Designing a minibinder for nucleoid-associated protein DDZ11_07080

A phenylalanine on a target helix, surrounded by binder side chains, is the landmark of this site, beside a stretch rich in methionine and leucine. The target is nucleoid-associated protein DDZ11_07080 from Lentisphaerota, and the binder is a helical protein of 64 residues. All structures and outcomes here are computed predictions, with no measurement behind them.

Target sequence: MSMFGSLGEMANLMKNFGQIQNNMKKMQQELASVEVRGTSYSNIAEVVMSGDMIVKSVKIDPAALAVQNRELVENAVKEAIASALQQVKMEGAKRLSDATGGLNIPGLTPGA

Starting binder: SPREEAARAFLRESEARLEFLLRNGKITREQFEALREIVRVAARYADDIETAERLLDELLEELQ

Predicted starting complex, target first:
Amino acid sequence: MSMFGSLGEMANLMKNFGQIQNNMKKMQQELASVEVRGTSYSNIAEVVMSGDMIVKSVKIDPAALAVQNRELVENAVKEAIASALQQVKMEGAKRLSDATGGLNIPGLTPGA
Amino acid sequence: SPREEAARAFLRESEARLEFLLRNGKITREQFEALREIVRVAARYADDIETAERLLDELLEELQ
Repeated sequence: MSMFGSLGEMANLMKNFGQIQNNMKKMQQELASVEVRGTSYSNIAEVVMSGDMIVKSVKIDPAALAVQNRELVENAVKEAIASALQQVKMEGAKRLSDATGGLNIPGLTPGA
Repeated sequence: SPREEAARAFLRESEARLEFLLRNGKITREQFEALREIVRVAARYADDIETAERLLDELLEELQ
């Protein structure tokens, strides 16, 4: 149950290892080009992160800076980073499942 | 970092384990290549290395 959702998914993996190896190479290359956008409550902060977990940009709403509340801004950035990381982990799990015909990383649900 | 060091150690040990199985005819080269890539992805995206270790153990058990 943990790594495989059903018996059929394991049987498919066992029959297709050559195809899976090629699919895995392609998906890792594609993940480097994927970008996700994590945002905080009220969109005070936005973090863009690549599928291989490189932060590409951080944006902070100028109106939030004008309020001069450091804690508000710090919490927003933390939320945006957490959101981006969760999205990247889900994207990685989804693509692993697609590339392998159903293999799942325990604790991560593709597409969610 | 401790997380990166654990991931590198896991990958090194996993590759050695897979190479041993390949050399002894327990898995095919196609299986070796696929499992190595799966392990690398699991090490990167799993919440912790123990999860990646369990994935490898389960995959190898299913191949026997």

Substitutions are always in the binder. Each variant is built on and compared with the baseline, the best design so far.

With isoleucine in place of Gln31 and histidine in place of Asp47, the design ranks far lower. Gln31 rests on target Phe17, and Asp47 forms a salt bridge with target Lys89. Histidine removes that negative charge, but the variant cannot be placed reliably, so the cause is uncertain.

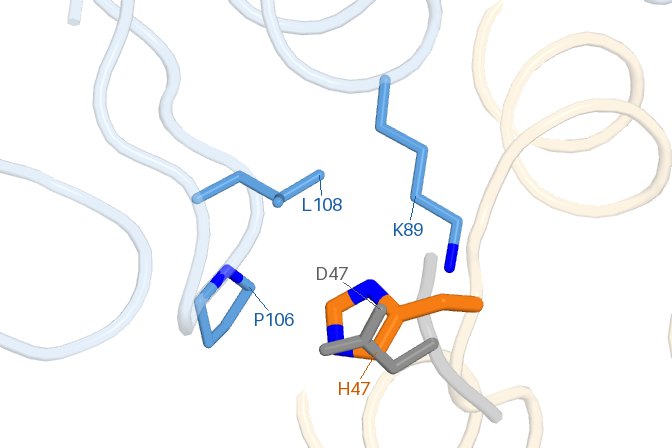
Histidine (orange) in place of Asp47 (gray), overlaid on the baseline pose, with target Lys89, Pro106 and Leu108 (blue). Only one of the repeated predictions is pictured each time, with dashes for its possible hydrogen bonds; the text follows the consensus of the predictions, so the two can differ.

Valine in place of Ile38 and histidine in place of Arg54 leave the ranking about level. The shorter valine keeps target Met24 and Thr100 but loses Leu103, while position 54 only grazes the target either way. The binder shifts, and its Leu55 trades target Met3 for Leu96.

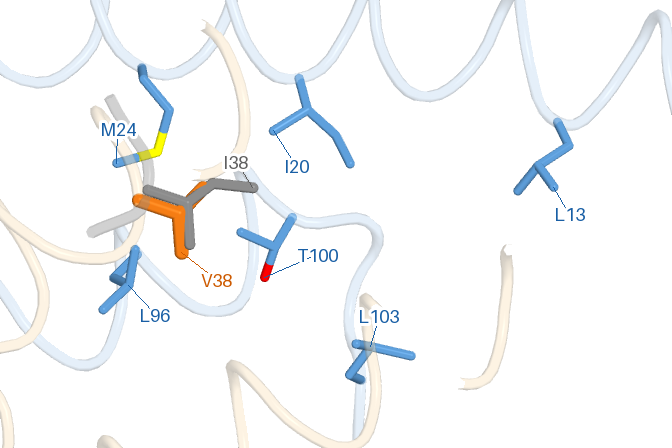
Valine in place of Ile38, with target Met24, Thr100 and Leu103.

Leucine in place of Gln31, with histidine in place of Leu35, ranks lower. Both original residues lie against target Phe17. A polar histidine may suit that ring less than leucine does, though there is no dependable pose to check.

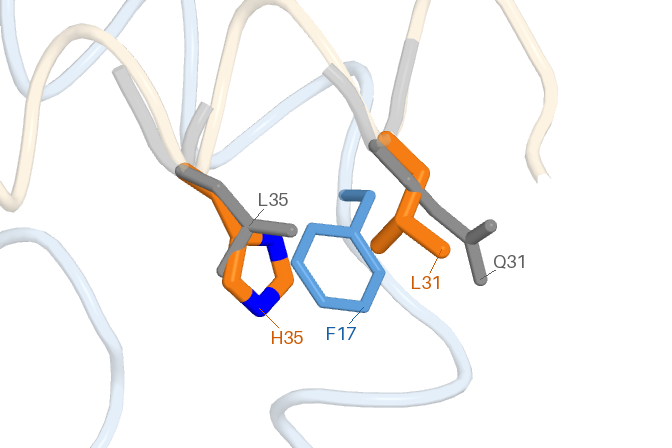
Leucine and histidine in place of Gln31 and Leu35, overlaid on the baseline pose, with target Phe17.

With asparagine in place of Glu30 and aspartate in place of Glu37, the modelled interface deteriorates. Glu30 meets target Gly18, while Glu37 lies on target Met24 and hydrogen-bonds to Gln28. The shorter replacements may lack the reach, but their placement is uncertain.

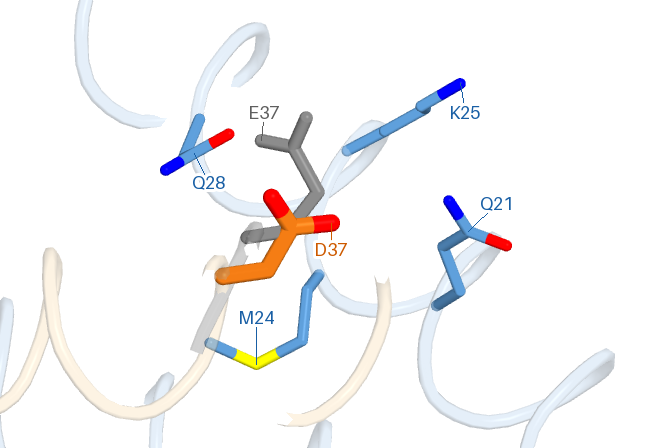
Aspartate in place of Glu37, with target Met24 and Gln28.

With methionine in place of Glu37 and lysine in place of Glu62, the modelled interface improves. Met37 gives up the hydrogen bond to target Gln28 and lies along Gln21, Met24 and Lys25. Position 62 loses target Met10 and finds no lasting partner. A flexible nonpolar chain plausibly covers the target helix better, although the two effects are not separated. Both substitutions enter the baseline.

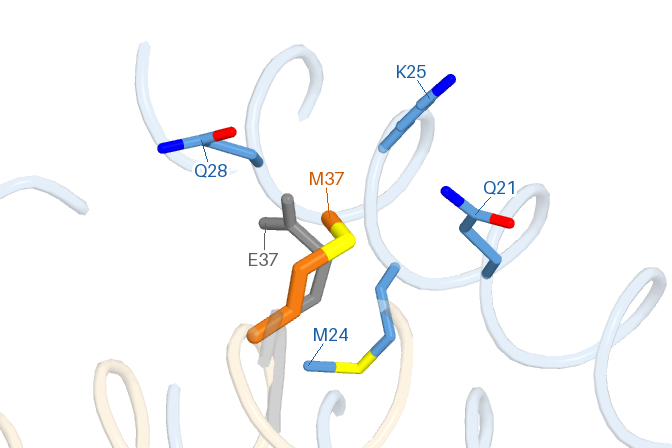
Methionine in place of Glu37, with target Gln21, Met24, Lys25 and Gln28.

Glycine in place of Asp47 and glutamate in place of Leu59 lower the ranking. The variant has no trustworthy pose. It removes the charged partner of target Lys89 and puts a charge where leucine meets target Leu103, and either could be costly.

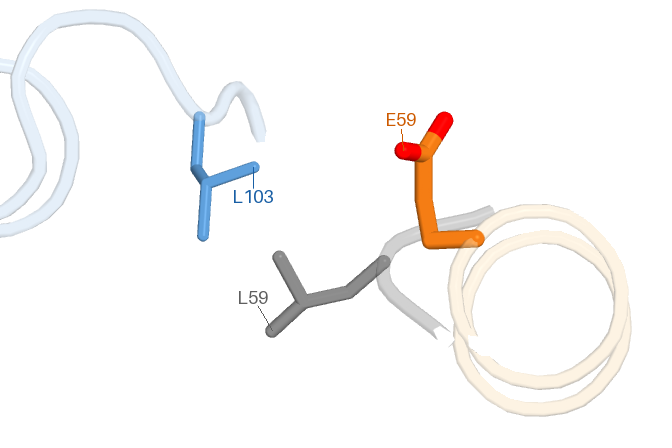
Glutamate in place of Leu59, overlaid on the baseline pose, with target Leu103.

A variant with methionine in place of Ala34 and glutamine in place of Arg44 ranks lower. Met34 keeps target Phe17 and adds Leu13. Gln44 touches target Met53 but lacks arginine's hydrogen bond to the Asp52 backbone, and binder Glu30 leaves target Gly18. These losses may outweigh the added packing.

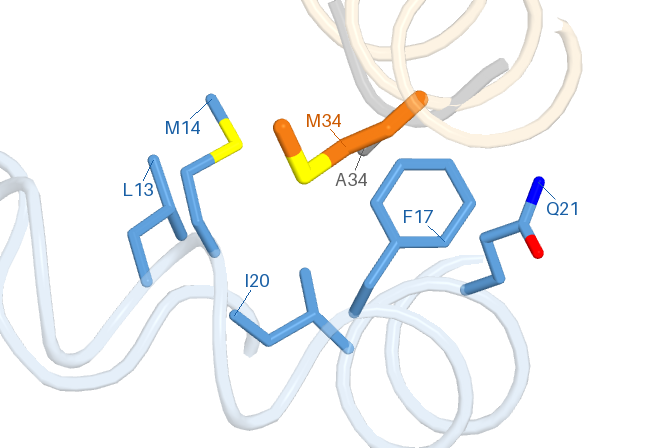
Methionine in place of Ala34, with target Leu13 and Phe17.

Given threonine in place of Ile38, proline in place of Arg44 and methionine in place of Leu55, the modelled interface deteriorates. In the baseline, Ile38 and Leu55 share target Leu103, and Arg44 holds target Asp52. No clear pose emerges. Proline may disturb the binder's second helix, and threonine brings a hydroxyl to a largely nonpolar patch.

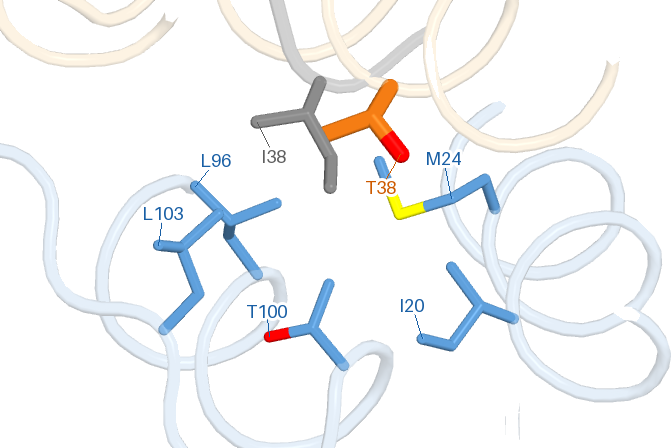
Threonine in place of Ile38, with target Met24, Thr100 and Leu103.

Asparagine in place of Arg44 and tryptophan in place of Leu55 make little difference to the ranking. Tryptophan spreads beyond target Leu103 to Met3, Phe4, Ile105 and Pro106. However, the hydrogen bond to target Asp52 goes, and binder Arg3 approaches the like charge of target Lys89, so gains and losses may cancel.

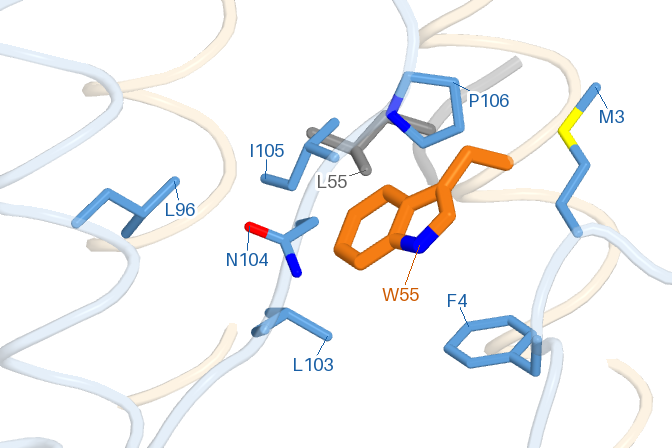
Tryptophan in place of Leu55, with target Met3, Phe4, Leu103, Ile105 and Pro106.

With valine in place of Ile38 and alanine in place of Val41, the design ranks far higher and becomes the baseline. Val38 loses target Leu103, and Ala41 keeps target Leu96 while releasing Met24 and Met27. Binder Tyr45 now reaches target Met27, and binder Thr51 moves from target Pro106 to Leu108, although the salt bridge to target Lys89 is lost. Less bulk midway along the second helix may let its neighbours settle better. Val38 appears earlier without benefit, which points tentatively to the alanine.

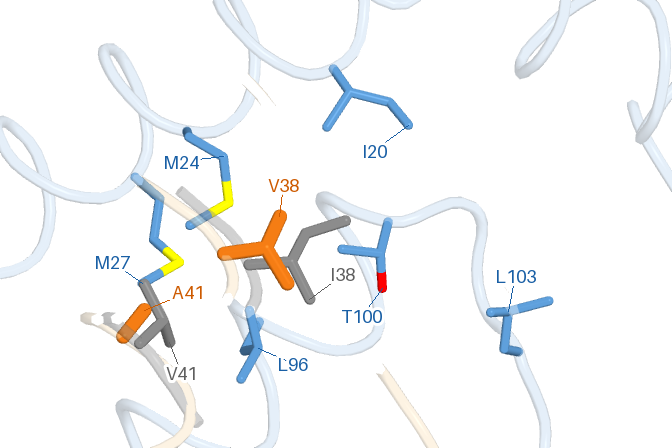
Valine and alanine in place of Ile38 and Val41, with target Met24, Met27, Leu96 and Thr100.

Leucine in place of Arg44, glutamine in place of Tyr45 and alanine in place of Glu58 send the ranking far lower. Arg44 touches target Met53, and Glu58 touches target Ile105. Tyr45 sits among target Met27, Leu31, Met53 and Gly92, hydrogen-bonding to the Gly51 backbone. Losing that ring is a likely cause, but the variant's pose is unresolved.

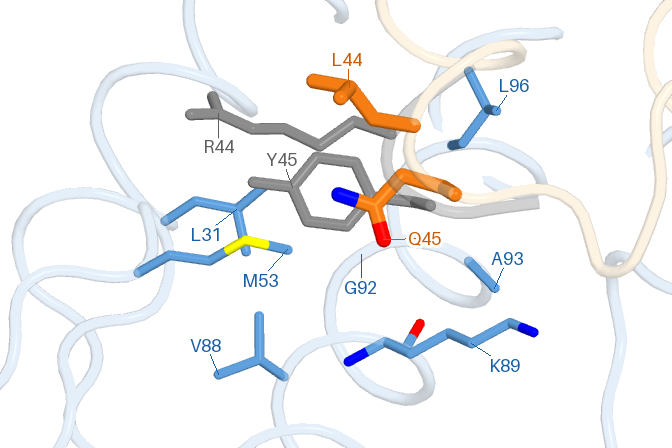
Leucine and glutamine in place of Arg44 and Tyr45, with target Leu31, Met53 and Gly92.

With aspartate in place of both Glu30 and Ala41, and phenylalanine in place of Tyr45, the modelled interface deteriorates sharply. Asp30 loses target Gly18. Asp41 puts a charge against target Met24, Met27 and Leu96, probably at a cost in lost hydration. Phe45 stays in the pocket but has no hydroxyl for target Gly51. Any of these could contribute.

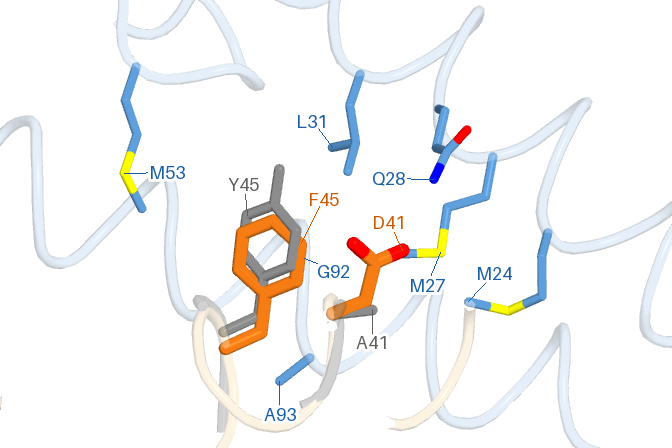
Aspartate and phenylalanine in place of Ala41 and Tyr45, with target Met24, Met27, Leu31 and Gly92.

Valine in place of Ala46, arginine in place of Glu58 and alanine in place of Leu63 together rank higher, and all are carried forward. The local contacts explain little: Val46 only skims the target, Arg58 keeps target Ile105, and Ala63 keeps target Phe17. The gain may be indirect, since binder Arg44 again rests on target Asp52 and binder Asp47 recovers its salt bridge.

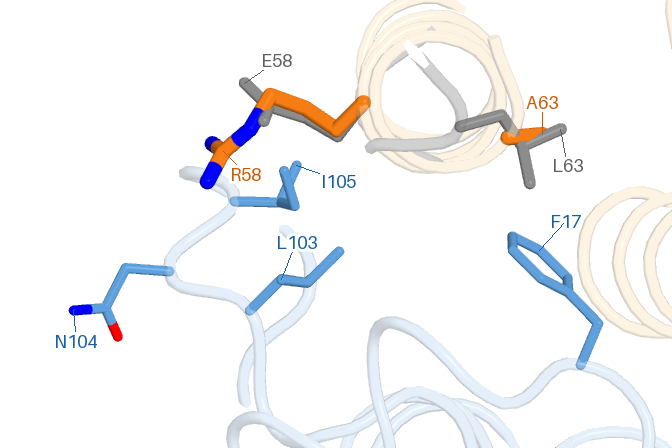
Arginine and alanine in place of Glu58 and Leu63, with target Phe17 and Ile105.

The variant with histidine in place of Met37, tryptophan in place of Tyr45 and leucine in place of Thr51 ranks lower. Tryptophan preserves the pocket contacts, including the bond to target Gly51, so the cost may lie elsewhere. His37 trades target Lys25 for Gln21, Leu51 loses target Leu108, and binder positions 51 and 54 both lose hydrogen bonds to the backbone of target Pro106.

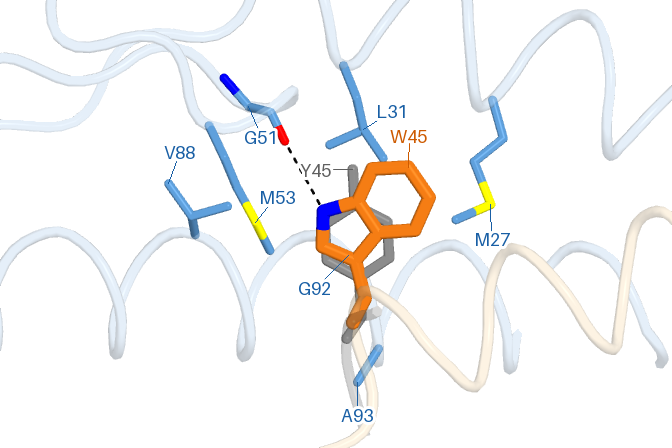
Tryptophan in place of Tyr45, with target Met27, Leu31, Gly51 and Met53.

Threonine in place of Tyr45, with methionine in place of Arg54, ranks far lower. Threonine reaches only target Gly92, apparently too short to fill the pocket. Met54 meets target Ile105 but drops the bond to Pro106, and binder Arg44 lets go of target Asp52.

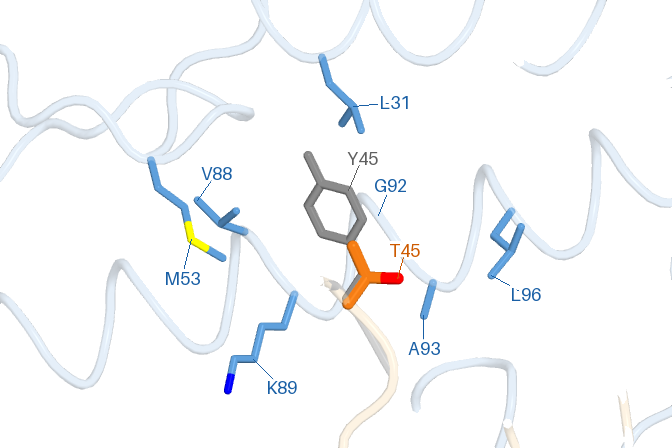
Threonine in place of Tyr45, with target Leu31, Met53, Val88 and Gly92.

With alanine in place of Met37 and lysine in place of Tyr45, the modelled interface deteriorates greatly. No reliable pose is found. Alanine presumably cannot cover target Met24 and Lys25 as methionine does, and lysine offers a charge to the nonpolar pocket that holds the tyrosine.

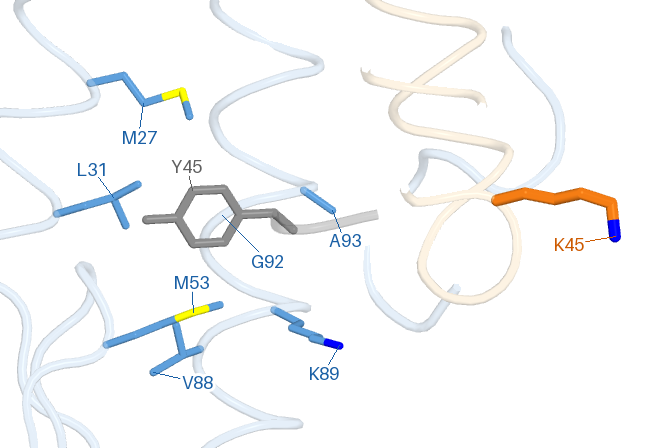
Lysine in place of Tyr45, overlaid on the baseline pose, with target Met27, Leu31 and Met53.

Isoleucine in place of Val38 and glutamate in place of Lys62 leave the ranking essentially unchanged. Ile38 adds target Ile20, and position 62 moves from target Phe17 to Met14. Both restore starting residues, which suggests that Ala41 and Met37 account for the earlier paired gains. The baseline stays.

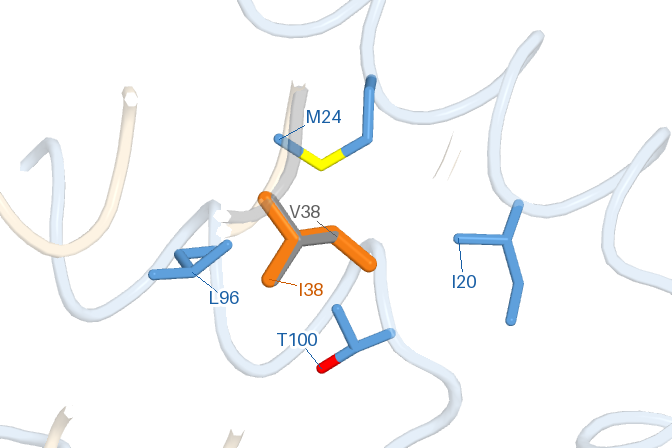
Isoleucine in place of Val38, with target Ile20, Met24 and Thr100.

Leucine in place of Glu30, with phenylalanine in place of Met37, ranks about the same and is not kept. Leu30 retains target Phe17 and Gly18, while Phe37 retains target Met24 and Lys25 and adds Gln28. Both positions seem to accept other side chains that cover the same surface.

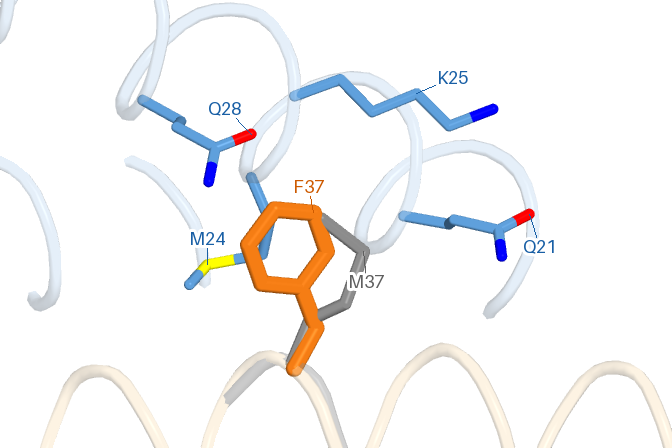
Phenylalanine in place of Met37, with target Met24, Lys25 and Gln28.

The best design carries Met37, Val38, Ala41, Val46, Arg58, Lys62 and Ala63. It ranks far higher than the start, and its interface is predicted with confidence.

Final binder: SPREEAARAFLRESEARLEFLLRNGKITREQFEALRMVVRAAARYVDDIETAERLLDRLLEKAQ

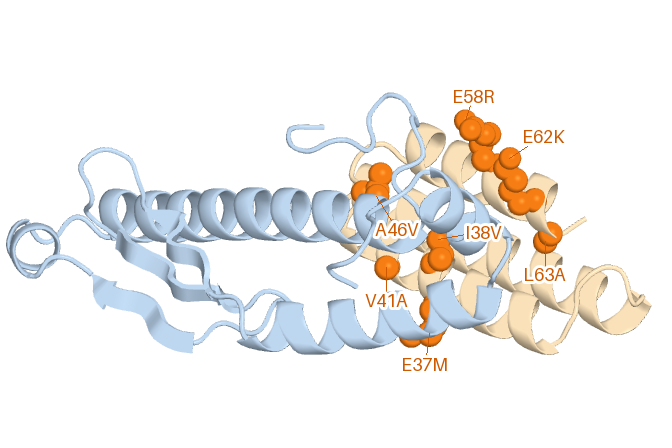
The final complex, with the target pale blue, the binder pale orange and side chains that differ from the start as orange spheres.

The predictions favor an interface carried by the binder's second helix. Position 45 suits a large ring with a hydrogen-bond donor, as in tyrosine, to fill the pocket of target Met27, Leu31, Met53, Val88 and Gly92 and reach the Gly51 backbone. Alongside it, they favor a small alanine at 41 against target Leu96, valine or isoleucine at 38, and a sizeable nonpolar residue at 37 over target Met24. Binder Gln31, Ala34 and Leu35 cradle target Phe17, while Leu55 and Leu59 of the third helix cover target Leu96 and Leu103. At the rim, the favored design pairs binder Arg44 with the target Asp52 backbone, binder Asp47 with target Lys89, and binder Thr51 and Arg54 with the target Pro106 backbone.

Because the substitutions come in groups, the cautions are inferences. The predictions disfavor variants with a charge at binder position 41, 45 or 59, a short or polar replacement for the ring at 45, proline within the second helix, or a replacement for Asp47 or Thr51 that cannot make their polar links.